A binder for this site on a nucleotidyltransferase domain-containing protein from Halorhodospira faces a surface where acidic, basic and hydrophobic side chains lie close together. It has to cover the nonpolar groups while leaving the charged ones with either a partner or access to water. All structures and binding outcomes here come from computation, and none is measured.

Target sequence: MAETPAKPQHNSNYQRLRTQRAQAARDRVLPLAHEALGRLQKLGVEARVTGSLARGTFHERSDVDFLIIRLPDEELRYRLERVIEETMDGIPFDVVYLDEVSHPELRRRFLEAARDRSNLA

Starting binder sequence: ESEEERRKLAKRLRKMIRIFKKYWKELRDEGNFEDRAVDQFIEMVERRLRRGGLSVEELEELIEEYERFVDRLLREIERRR

The binder is an 81-residue helical protein that meets the target with its first and third helices. Each design is made from, and compared with, the best one so far, called the reference. All changes are in the binder.

The I19E change is predicted to hurt binding badly. In the reference, I19 on helix 1 rests against target V101 and F110, whereas the variant cannot be placed on the target with confidence. A carboxylate probably pays too much to shed its water beside these nonpolar groups.

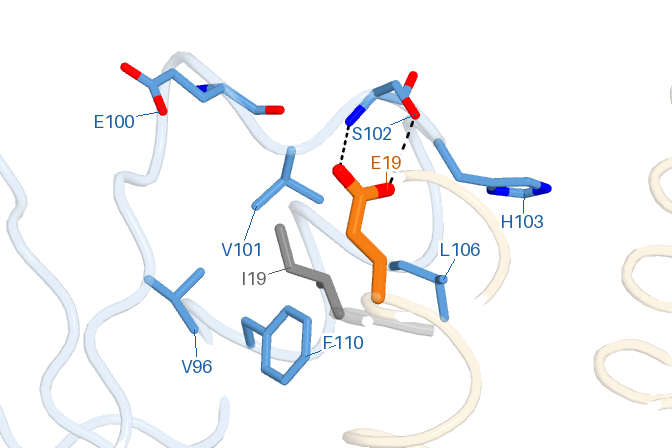
I19E is shown near target V96, E100, V101 and F110, with the old side chain gray, the new one orange and target residues blue. Throughout, dashed lines are the polar contacts of just the one model drawn; the text follows the consensus of the predictions, so the two can differ.

With D29E, the modelled hold on the target is essentially unchanged. D29, on helix 1, only grazes target H59, and the longer glutamate finds no lasting partner. The starting design remains the reference.

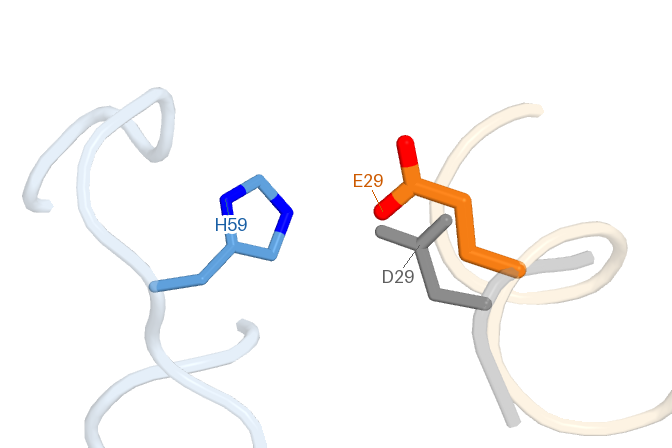
D29E is shown with target H59.

For the L74K variant, we'd expect binding to be much weaker than the reference's. L74, on helix 3, lies against target E105 and R109, and with lysine there is no reliable model of the complex. Leucine likely covers the hydrocarbon stems of these residues, while lysine would bring a positive charge close to the arginine.

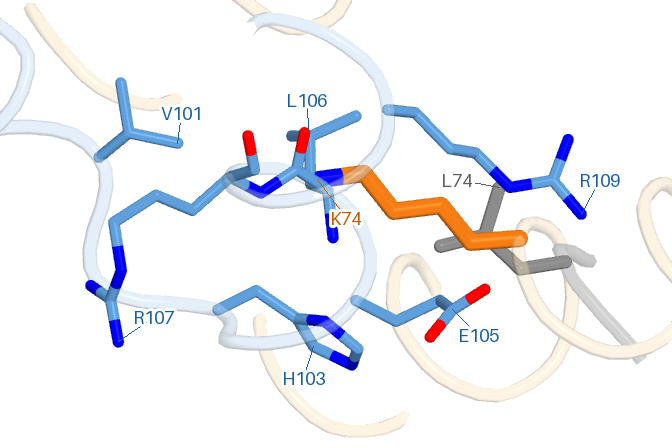
L74K, overlaid on the earlier design's pose, is shown with target E105, L106 and R109.

Per the model, E26H probably leaves recognition of the target intact. E26, on helix 1, touches target G51 and forms a salt bridge with R55, but sits near the like charge of D65. Histidine lies against G51 and R55 and hydrogen-bonds to D65. The lost salt bridge and the better match to D65 may cancel, and the change is not kept.

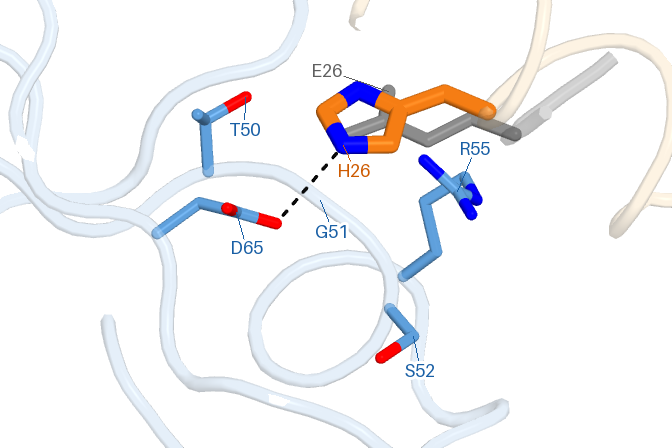
E26H is shown with target G51, R55 and D65.

In the Y23K variant, the predicted association is far weaker than in the reference. Y23, on helix 1, sets its ring against target L106, R109 and F110 and hydrogen-bonds to R109. The variant has no dependable binding pose, plausibly because lysine offers no broad nonpolar face and repels the arginine.

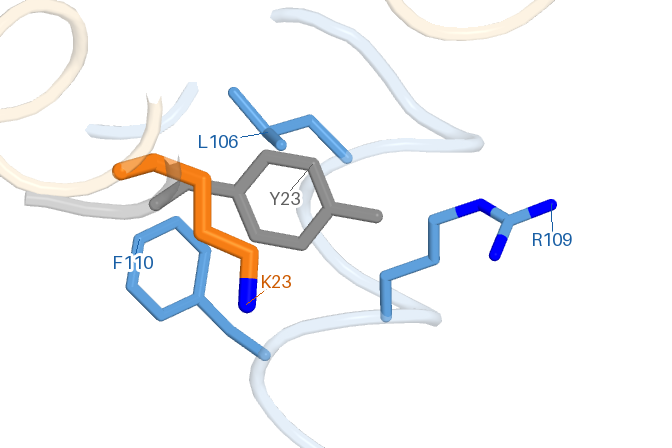
Y23K is shown with target L106, R109 and F110.

Computed binding after D71S is stronger. D71, on helix 3, makes only marginal contact with target H103, whereas serine hydrogen-bonds to it. The backbone of binder L74 also gains a hydrogen bond to target R109, suggesting that the small hydroxyl side chain lets the helix settle more favorably. This design becomes the reference.

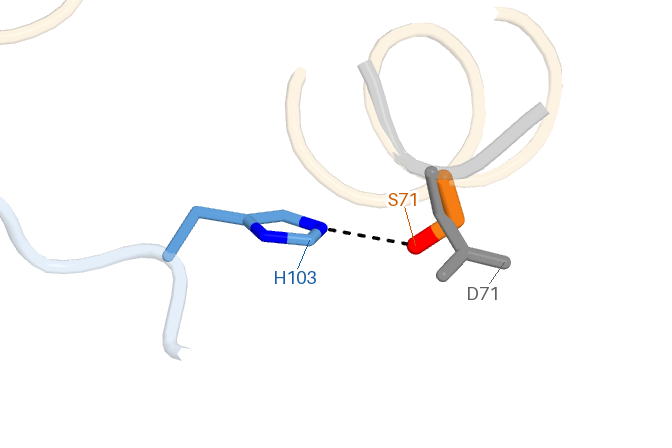
D71S is shown with target H103.

The I19Q+R81A changes are predicted to hurt binding severely. I19 contacts target V96, E100, V101 and F110 in this reference, but glutamine retains only F110. Alanine at the binder's C-terminus removes a positive charge near target R109 and makes no stable contact. Binder K15 and Y23 lose packing against target E100 and F110, respectively, and the L74 backbone hydrogen bond disappears. Polarity at position 19 is the likelier cause, given I19E, but the two changes are not separated.

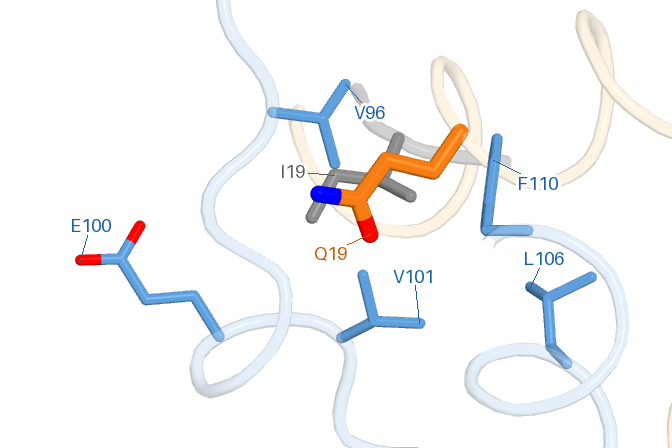
I19Q is shown with target V96, E100, V101 and F110.

With D29E, now made alongside S71, the predicted hold on the target is about the same. Neither acid engages the target consistently, so the extra methylene appears to offer nothing in this setting, and D29 stays.

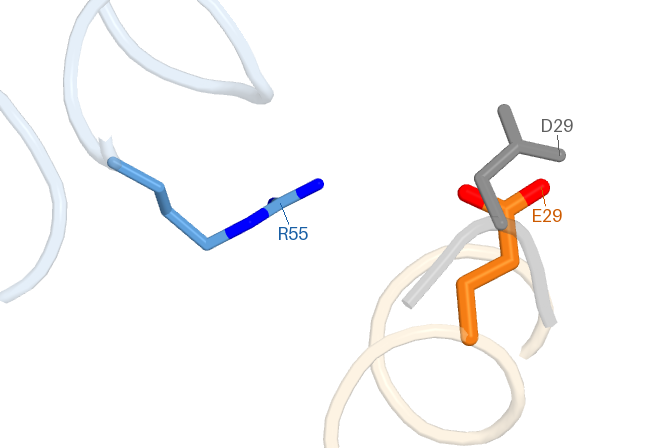
D29E is shown with target R55.

For the E26N variant, we'd expect binding to be stronger than the reference's. Asparagine gives up the salt bridge to target R55, removes the negative charge beside target D65, and only brushes those residues and G51. Relief of repulsion may contribute, but histidine also removed that charge without a gain, so the smaller size of asparagine may matter too. This design becomes the reference.

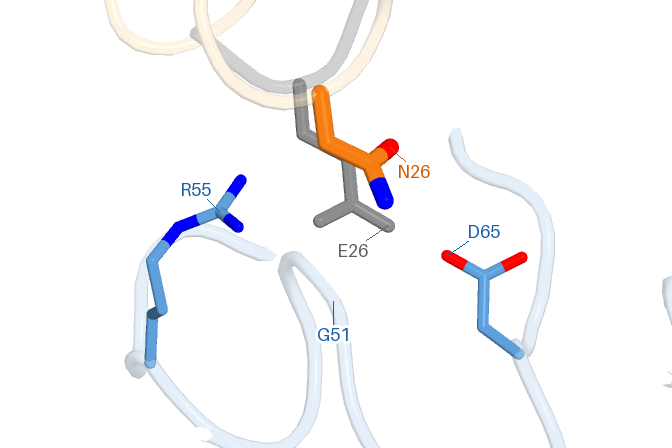
E26N is shown with target G51, R55 and D65.

Per the model, K15Y probably impairs recognition of the target. K15, on helix 1, lies along target E100 and forms a salt bridge with it. Tyrosine keeps the packing and hydrogen-bonds to the backbone of target Y97, which apparently does not make up for the lost charge pair.

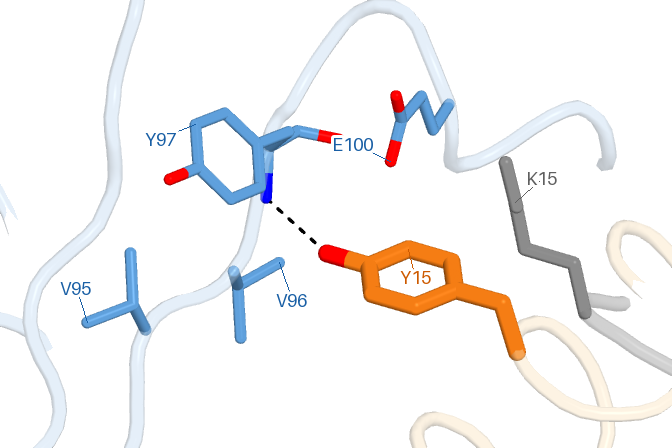
K15Y is shown with target V96, Y97 and E100.

In the I19F+F20T variant, the computed association is weaker than in the reference. F19 keeps the isoleucine's contacts with target E100, V101 and F110 and also reaches V96, while position 20 only skims target L106 before and after. Binder K22 and N26 gain packing against target F110 and R55, respectively. These contacts do not explain the decline. The ring may fit poorly, or losing F20 may disturb the binder's own core.

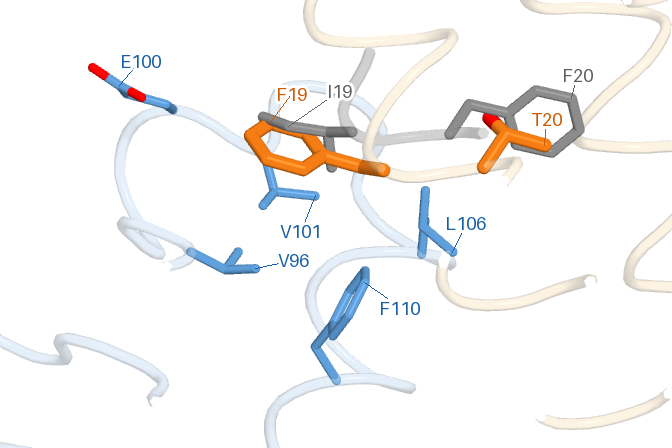
I19F and F20T are shown with target V96, E100, V101, L106 and F110.

Predicted binding after D29E+E30A is stronger. In the reference, E30 on helix 1 forms the salt bridge to target R55 and D29 has no regular partner. In the variant, E29 takes over that bridge, A30 still lies against R55, and binder K25 gains a salt bridge to target D63. D29E alone was neutral in earlier backgrounds, so alanine may free the arginine to pair with E29, but E30A is not tested alone. Both changes enter the reference.

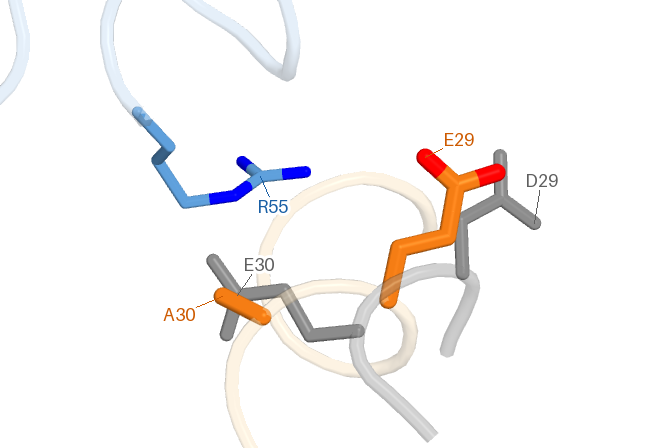
D29E and E30A are shown with target R55.

The K22Y change is predicted to hurt binding. K22, on helix 1, forms salt bridges with target D63, D65 and D94. Tyrosine hydrogen-bonds to D65, stays against D94 and extends its packing to V96 and F110. It is uncharged, however, and this cluster of acids seems to favor a cation over added nonpolar contact.

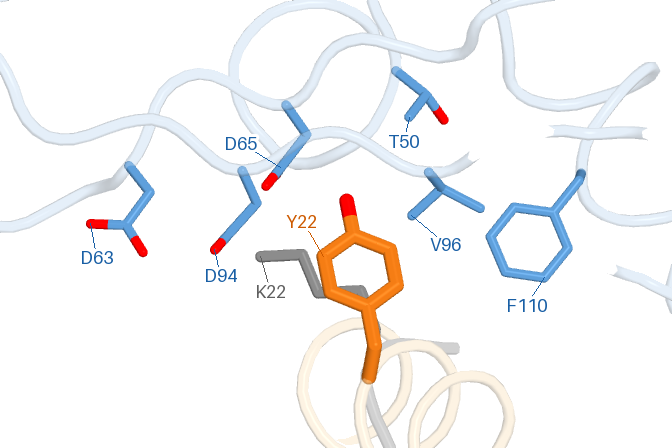
K22Y is shown with target D63, D65, D94, V96 and F110.

With N26W+L74W, the modelled hold on the target loosens greatly. Where N26 made only slight contact, W26 presses against target T50, G51, D65 and F110 and hydrogen-bonds to D65. W74 keeps leucine's packing on target E105, L106 and R109 but loses the backbone hydrogen bond to R109. Either bulky ring could hinder the seating of the helices, and this design cannot distinguish their effects.

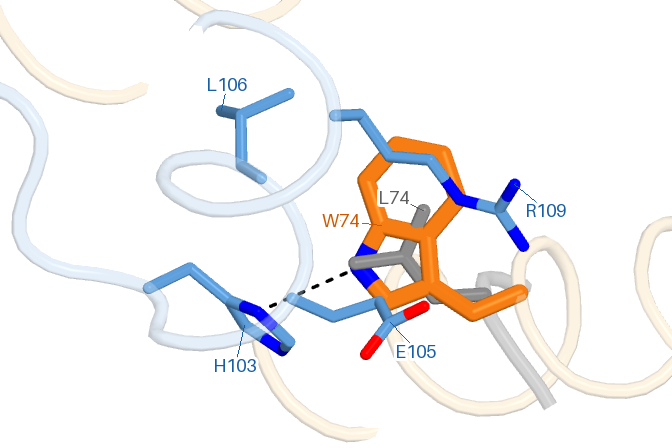
L74W is shown with target H103, E105, L106 and R109.

For the R14A variant, we'd expect binding to be on par with the reference's. Although it is on helix 1, position 14 makes no persistent target contact as arginine or alanine, which fits the lack of effect. The change is not kept.

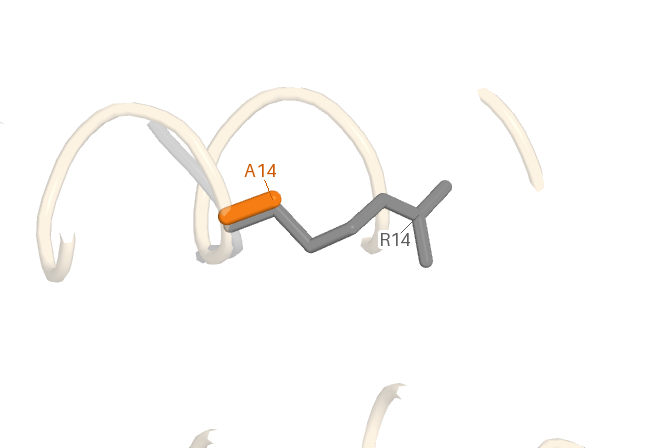
R14A is shown, with no target residue close enough to draw.

Per the model, M44R probably leaves recognition of the target as it was. Position 44 is on helix 2, and neither side chain engages the target. Binder E78 is no longer close to the like charge of target E105, but this brings no evident benefit, and the reference stands.

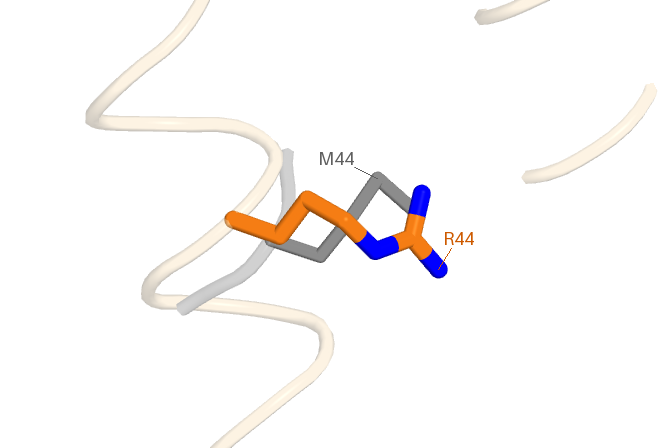
M44R is shown, with no target residue near enough to appear.

In the I19V variant, the predicted association is weaker than in the reference. Valine keeps contact with target V101 and F110 but loses V96 and E100. It is still nonpolar and branched, so the likely cost is that a side chain one carbon shorter fills the space less completely.

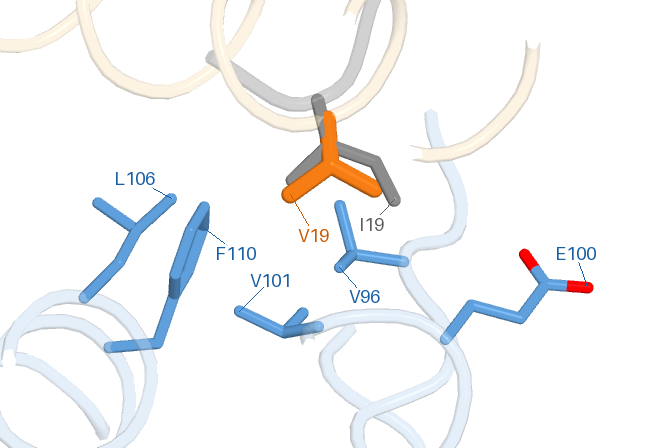
I19V is shown with target V96, E100, V101 and F110.

Computed binding after L74Y is much weaker. Tyrosine hydrogen-bonds to target E105 and R108 and lies against both and R109, but gives up leucine's contact with L106 and the backbone hydrogen bond to R109. Binder R18 gains a salt bridge to target D94, and binder E78 is no longer near target E105. These gains evidently do not compensate. Together with the lysine and tryptophan variants, this suggests that position 74 needs a compact aliphatic side chain.

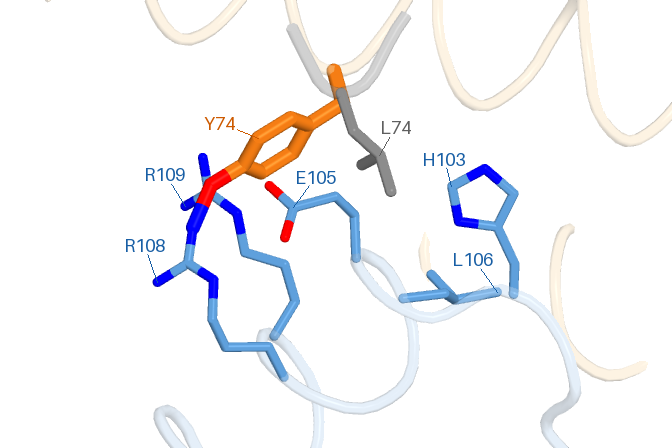
L74Y is shown with target E105, L106, R108 and R109.

The best design overall carries E26N+D29E+E30A+D71S. It is predicted to bind far better than the starting design, with a confidently modelled interface.

Final binder sequence: ESEEERRKLAKRLRKMIRIFKKYWKNLREAGNFEDRAVDQFIEMVERRLRRGGLSVEELEELIEEYERFVSRLLREIERRR

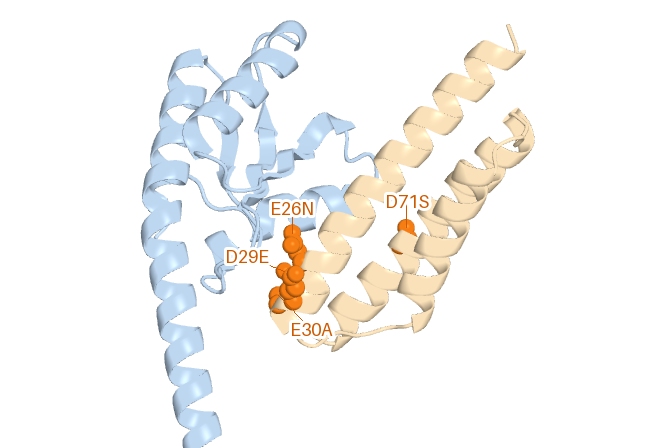
The final complex is shown with the target pale blue, the binder pale orange and the side chains that differ from the start as orange spheres.

The predictions favor a binder whose interface is carried by closely fitted hydrophobic residues: isoleucine at 19 against target V96, V101 and F110, tyrosine at 23 against target L106, R109 and F110, and leucine at 74 against target E105, L106 and R109. Around them, they favor lysines at 15 and 22, the first for target E100 and the second for target D63, D65 and D94. Small, uncharged polar residues suit the edges, with asparagine at 26 near target D65 and serine at 71 beside target H103. Target R55 is best served, among the designs tried, by glutamate at 29 together with alanine at 30, while binder positions 14 and 44 tolerate the changes made.

The predictions disfavor charge at 19, 23 or 74, a shorter side chain at 19, and an aromatic ring in place of L74 or either lysine. On this target, extra contacts from a larger residue are not expected to repay the loss of a good fit or a well-placed charge.